Researcher: The target is the PTS system fructose-specific IIA component from Liquorilactobacillus.

Target sequence: MKLESLENFLDKKTIIVNLAANTKDEVIKELAKRFYDEGYINSIDEFVAAVYEREKEGVTGIGNHVAIPHGKSSTVRENGVSIAILNHEIEWESLDDTGAKVVVLFDVGDGSNGSKEHLKMLSIFARKLGKKKVINSLLKAKTVDDVIDAFRD

Starting minibinder: MTEEERIVFRALKGLIPWLKRQLRLRYREKLRKGGSSKSKKKAKKFYKKLKKKLDGYEAIEEDDDVDVDELLENLVSLEFPIDSIESMF

The two are predicted to dock like this:
Amino acid sequence: MKLESLENFLDKKTIIVNLAANTKDEVIKELAKRFYDEGYINSIDEFVAAVYEREKEGVTGIGNHVAIPHGKSSTVRENGVSIAILNHEIEWESLDDTGAKVVVLFDVGDGSNGSKEHLKMLSIFARKLGKKKVINSLLKAKTVDDVIDAFRD
Amino acid sequence: MTEEERIVFRALKGLIPWLKRQLRLRYREKLRKGGSSKSKKKAKKFYKKLKKKLDGYEAIEEDDDVDVDELLENLVSLEFPIDSIESMF
């Protein structure tokens, strides 16, 4: 059995701190652009559409100022994570009364590489994001390395 | 359940309607591609088997005696079959 570590899923180039965004759409597009620039996806528009298809099936805000959206699409070349720490909370449909200030966006392929580790990756992040200490560290993050450190526990 | 496990449970539960949609789309594509009557019957039986499993997991509630790691492993085991139904038969 291989040890699964959060560091295997984190890429500094797809992490944004202090993002000035006012809407869910702006955040999703910024994170999708990071995926695109780093080769995780081949089409921003196709990927963003897939994210909204998931959003139709239920809320992605898990509470405590955190959202974990994802998109499954043939445009995905490599499964990964793109993270934004926003400079202020925005409206996001959630399990509690909070919106989103930490957004963890997953890209999921739909071919031979598509489903490997997706749900395991989601569960690892969700477990960490259920800890208030981790959320508090993320909310205080000033650098990408601060975000990495918050997950390292 | 711990608080961390509850968050994971809720995240997994939120994914089940989406997994059911992925299964439907893949199955519809299998039917669109055509094939023998025998191939389509096998695909329909497989689709119904996967849908029944997903319906069962969707019915689990937070106040049930839930093993969240087991639920995760069960859902992980369904990802490849769901993605593959289009090409399997």

Modeller: All structures and outcomes here are computed predictions, not measurements.

Researcher: What does R10E+R26K do to the binder?

Modeller: Binder Arg10 touches target Leu95, while Arg26 forms a salt bridge with target Asp110 near the like-charged Lys72. Predicted affinity falls, and the candidate has no reliable placement. Either swap could be responsible.

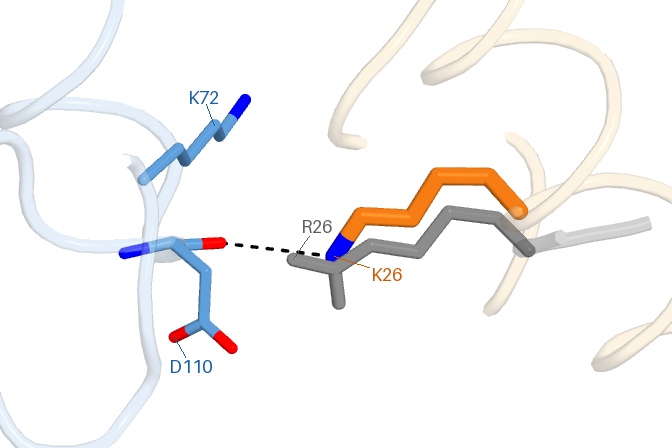
R26K beside target Lys72 and Asp110, with the old side chain gray, the new one orange and target residues blue. Each close-up shows one of several predicted models, with close polar atoms joined by dashes; some don't hold up in repeat predictions, and the text doesn't count them.

Researcher: Back on the starting design, what about D83N?

Modeller: Asp83, in the binder's third helix, makes a salt bridge to target Lys72 and a hydrogen bond to Ser115. Computed binding goes down. The pose is uncertain, but asparagine probably gives up the charge pairing without adding anything in return.

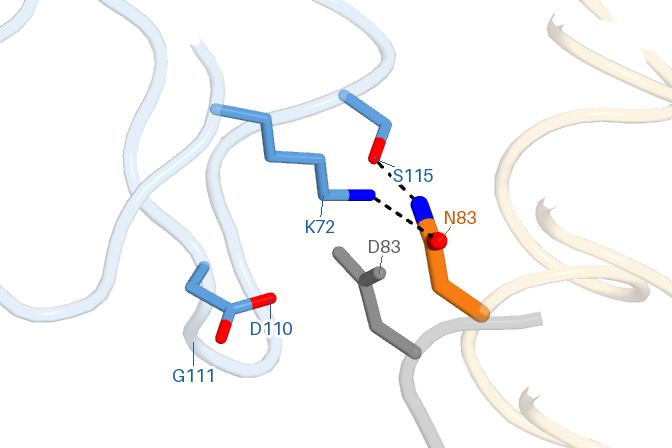
D83N with target Lys72, Asp110, Gly111 and Ser115.

Researcher: And E79F+D83I?

Modeller: This replaces both Asp83 and binder Glu79, which lies against target Ser115 and Leu119 and hydrogen-bonds to His118. Predicted affinity is far lower, with no dependable pose. Neither new side chain can make those polar bonds, though their effects can't be separated.

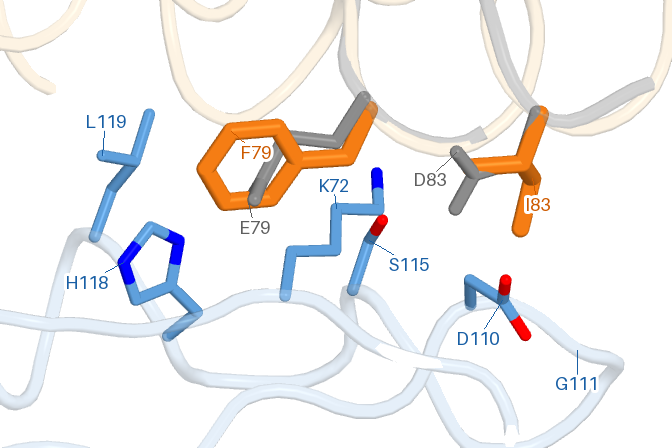
E79F+D83I laid onto the earlier pose, near target Lys72, Ser115, His118 and Leu119.

Researcher: How does E5W+R21K fare?

Modeller: In the binder's first helix, Glu5 grazes target Arg127, and Arg21 pairs with target Glu53 while touching Glu57. The candidate is inferior by the score. Its placement is unresolved, so contacts can't say why.

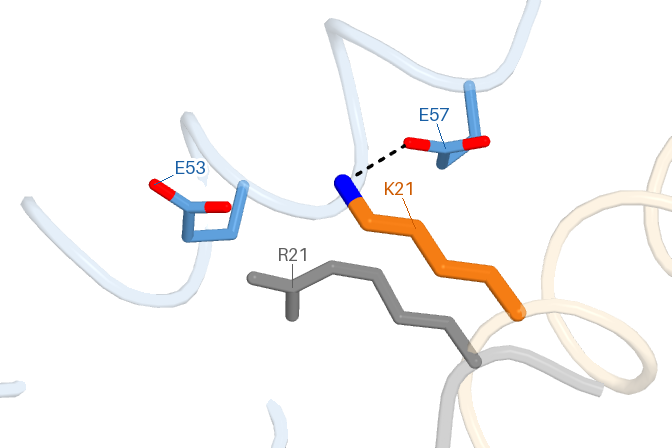
R21K with target Glu53 and Glu57.

Researcher: What happens with W18F?

Modeller: Binder Trp18 sits among target Arg54, Glu57, His70, Lys72 and His118. The swap is predicted to weaken binding. No clear pose emerges, but a smaller ring plausibly can't span that patch.

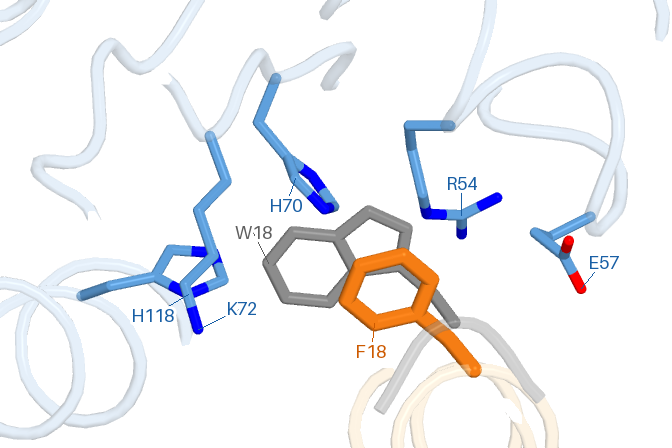
W18F among target Arg54, Glu57, His70, Lys72 and His118.

Researcher: And next door, P17K?

Modeller: Binder Pro17 only brushes target Glu57. Predicted affinity falls sharply, leaving the pose uncertain. So faint a contact doesn't explain that; perhaps proline shapes the first helix in a useful way.

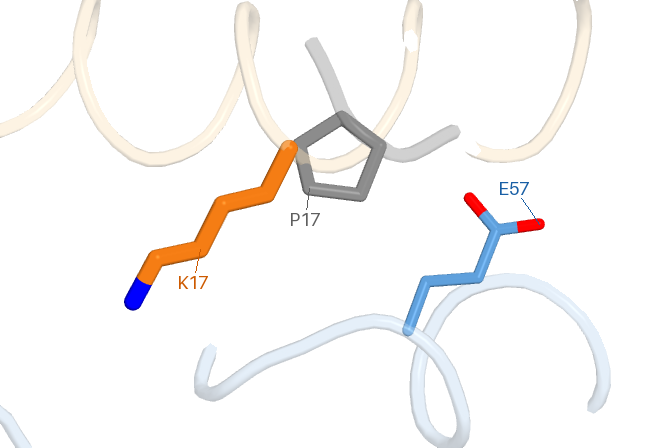
P17K beside target Glu57.

Researcher: What about P17S+R26L?

Modeller: That replaces the same proline and the binder arginine paired with target Asp110. Computed binding goes far down, without a trustworthy pose. This fits a structural role for proline, but R26L may contribute.

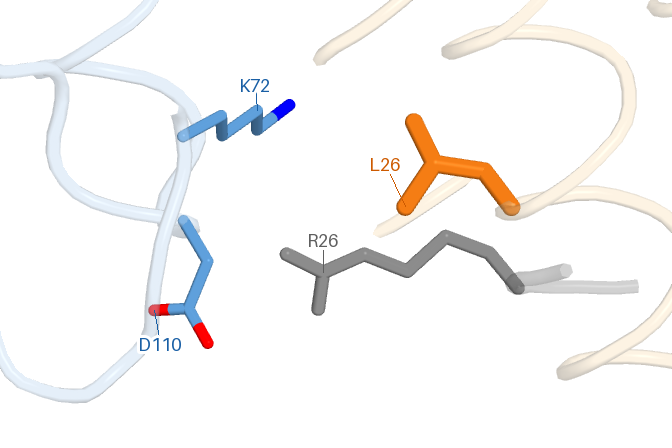
R26L with target Lys72 and Asp110.

Researcher: What does L72R+L75I give?

Modeller: On the binder's third helix, Leu72 rests against target Leu119 and Ser123, and Leu75 just reaches Leu119. Predicted affinity is lower, and the placement is unclear. A charge may suit that nonpolar contact poorly, though neither swap is isolated.

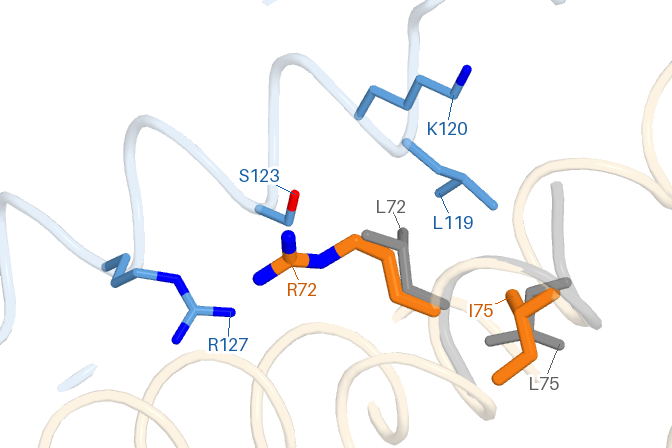
L72R+L75I laid onto the earlier pose, with target Leu119, Lys120, Ser123 and Arg127.

Researcher: And D83S?

Modeller: It replaces the binder aspartate bonded to target Lys72 and Ser115. This candidate is inferior by the score and lacks a settled pose. Like asparagine, serine presumably offers nothing to offset the lost salt bridge.

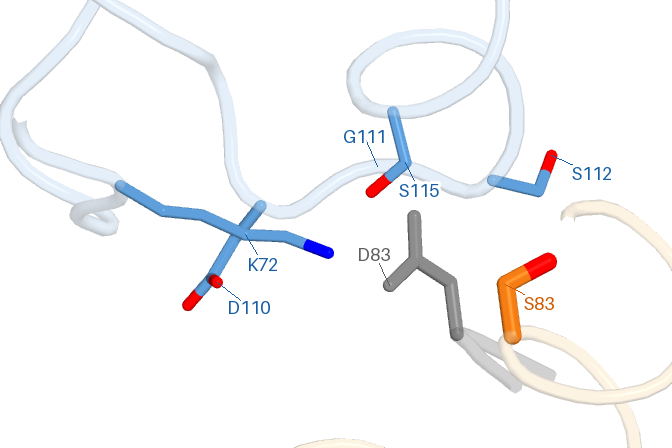
D83S near target Lys72, Ser112 and Ser115.

Researcher: How about I7R?

Modeller: Binder Ile7, in the first helix, lies against target Ala126 and Gly130. Predicted affinity falls, so the start remains the best design so far. There is no firm pose, but that small-residue, largely nonpolar surface probably accommodates a charge badly.

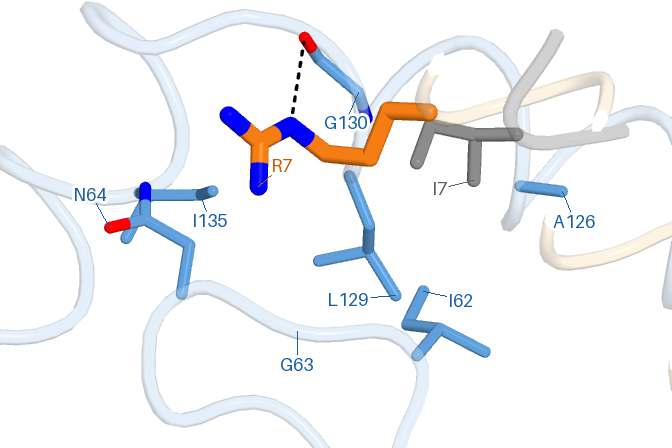
I7R near target Ile62, Ala126, Leu129 and Gly130.

Researcher: What comes of I7M+E79A?

Modeller: Binder Ile7 touches target Ala126 and Gly130, and binder Glu79 meets target Ser115, His118 and Leu119. Predicted affinity rises greatly, making this the best design so far, and both swaps carry forward.

Met7 keeps the old contacts and adds target Ile62 and Leu129. Ala79 loses the hydrogen bond and sits against target Ser115 and Lys116. Binder Ala11 gains target Leu122, binder Leu15 gains target His118 and Leu119, and binder Val8 loses target Ser123. Flexible methionine may reach more nonpolar surface, and alanine may let the helices settle closer, but neither can take sole credit.

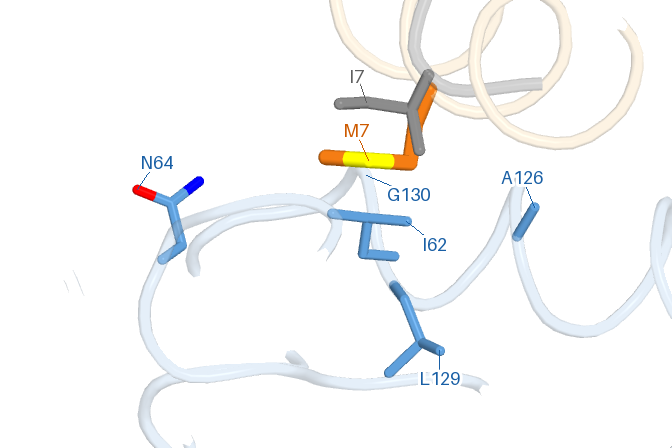
I7M with target Ile62, Asn64, Ala126, Leu129 and Gly130.

Researcher: On that design, what does A79F+D83I do?

Modeller: Binder Ala79 touches target Ser115 and Lys116, while binder Asp83 bonds to target Lys72 and Ser115 and touches Ser112. The pair is predicted to weaken binding severely, with no reliable pose. Crowding at 79, lost polar bonds at 83, or both could explain it.

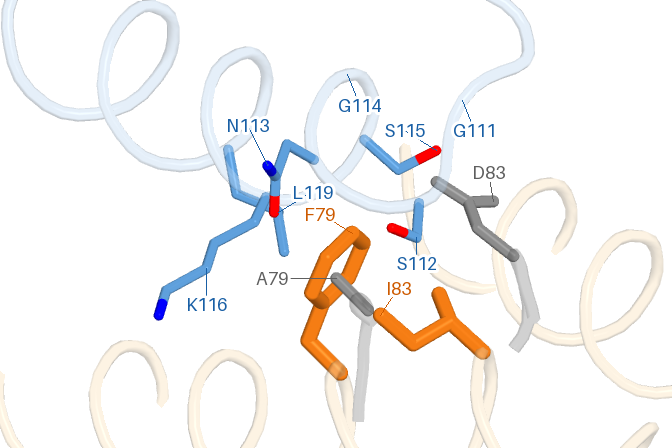
A79F+D83I near target Ser112, Ser115, Lys116 and Leu119.

Researcher: And F80Y?

Modeller: Binder Phe80 leans on target Ser112. Computed binding is essentially unchanged, so the swap isn't kept. Tyrosine makes the same contact, suggesting its hydroxyl adds little.

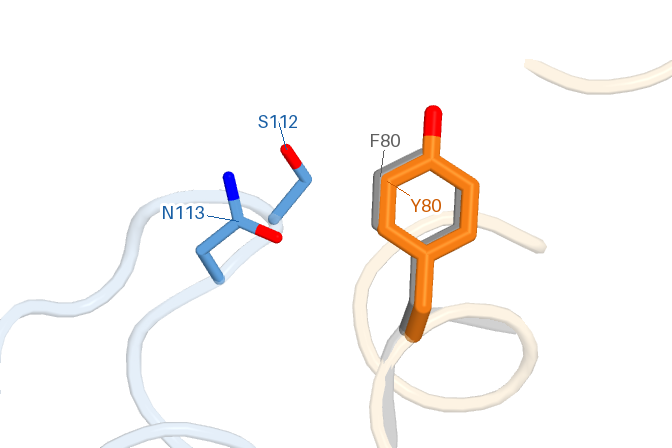
F80Y with target Ser112 and Asn113.

Researcher: What about L19Y?

Modeller: Binder Leu19, in the first helix, skims target Ser115. Predicted affinity stays about level, and leucine stays. Tyrosine reaches target Leu119 and binder Glu4 gains target Arg127, but binder Leu15 and Leu75 lose Leu119, and binder Val76 loses target Lys120. The gains and losses may cancel.

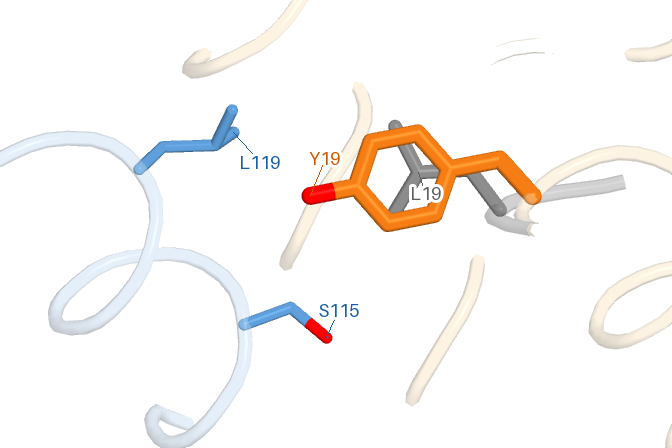
L19Y with target Ser115 and Leu119.

Researcher: How does A11K+D83S compare?

Modeller: Binder Ala11 sits against target Leu122, and binder Asp83 still holds target Lys72 and Ser115. The candidate is far inferior by the score and can't be placed with confidence. Lysine may crowd a nonpolar spot, but D83S was already unfavorable alone in the starting design.

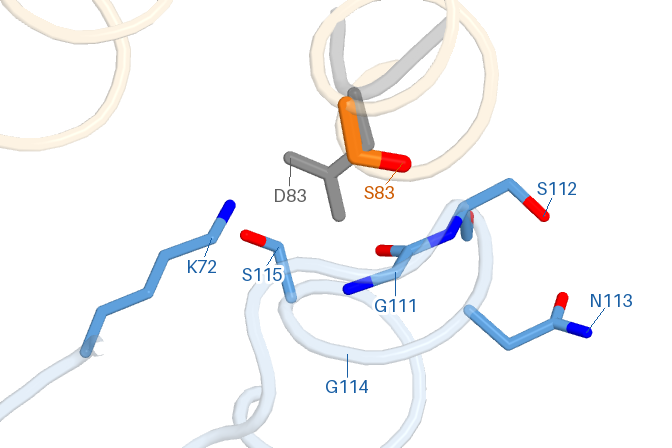
D83S laid onto the earlier pose, near target Lys72, Ser112 and Ser115.

Researcher: And V8Y?

Modeller: Binder Val8 nestles against target Ala126 and Arg127. Computed binding goes down steeply. The pose is undetermined, but tyrosine is probably too bulky where these helices meet.

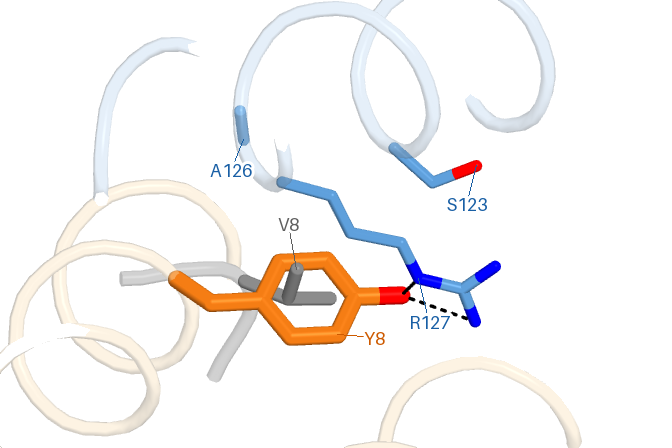
V8Y with target Ser123, Ala126 and Arg127.

Researcher: What does L19I+L72M do?

Modeller: Binder Leu19 lightly contacts target Ser115, and binder Leu72 rests on target Ser123. Predicted affinity is much lower. Ile19 has no lasting contact, and Met72 hardly reaches Ser123. Binder Met7 also loses target Ala126, binder Leu15 loses target Leu122, and binder Asp83 loses its hydrogen bond to the target Ser115 backbone. Together, these conservative swaps seem to disturb how both helices sit.

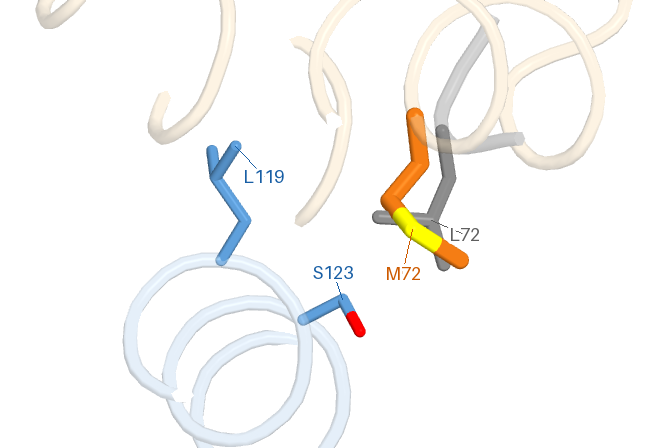
L72M with target Leu119 and Ser123.

Researcher: And D83F?

Modeller: Binder Asp83 pairs with target Lys72, touches Ser112 and hydrogen-bonds to Ser115's side chain and backbone. The swap is predicted to strengthen binding, and it is kept.

Phe83 lies across target Lys72, Gly111, Ser112 and Ser115. Binder Glu4, Val8 and Leu15 gain target Arg127, Ser123 and Arg54, respectively. Binder Leu15 loses target Leu119, binder Arg21 loses its bridge to target Glu53, and binder Arg26 no longer sits near the positive Lys72. A broad ring may cover enough surface to repay the lost polar bonds. Asparagine and serine offer no such surface, though their single swaps were made on the starting design.

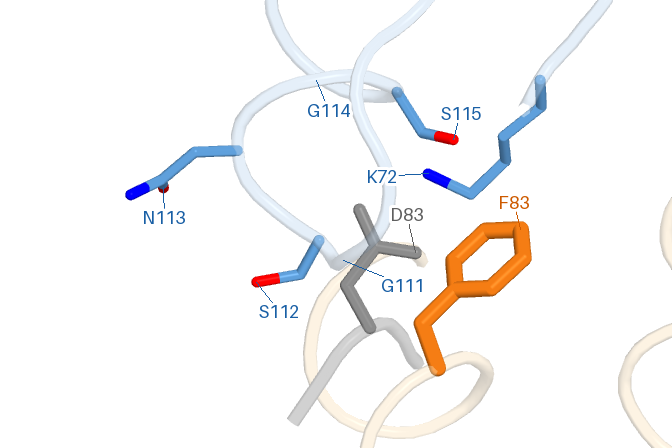
D83F near target Lys72, Gly111, Ser112 and Ser115.

Researcher: Which design is best overall?

Modeller: The one carrying I7M+E79A+D83F, whose predicted affinity is far higher than the start's and whose modelled interface is confident.

Final sequence: MTEEERMVFRALKGLIPWLKRQLRLRYREKLRKGGSSKSKKKAKKFYKKLKKKLDGYEAIEEDDDVDVDELLENLVSLAFPIFSIESMF

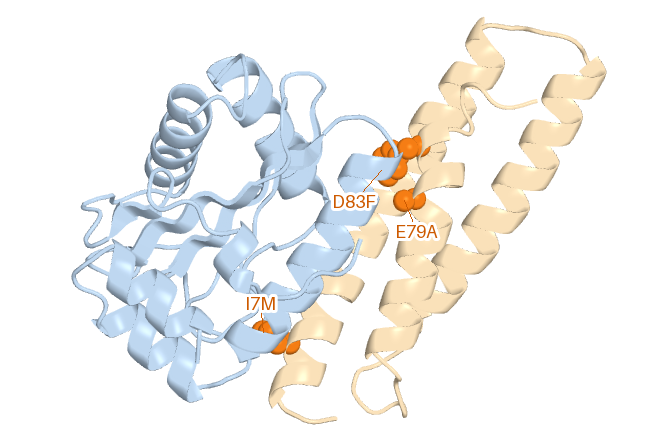
The final complex, with the target pale blue, the binder pale orange and side chains changed from the start as orange spheres.

Researcher: So what does this target want from a binder?

Modeller: The predictions favor two closely fitted helices. On the binder's first, they favor methionine at 7 against target Ile62 and Leu129, compact residues at 8 and 11, leucine at 15 against target Leu122, and tryptophan at 18 spanning target Arg54, Glu57, His70 and Lys72. Binder Pro17 appears worth keeping despite its scant contact.

On the third helix, they favor binder Leu72, Leu75 and Val76 around target Leu119, with binder Asp69 paired to target Arg127. Alanine suits 79, at least alongside Met7, and phenylalanine suits 83, while 80 accepts phenylalanine or tyrosine.

They disfavor arginine at 7, a bulky ring at 8, a smaller ring at 18 and small neutral polar residues at 83. Positive charges at 11 or 72 and phenylalanine at 79 also look risky, though that evidence comes only from paired swaps.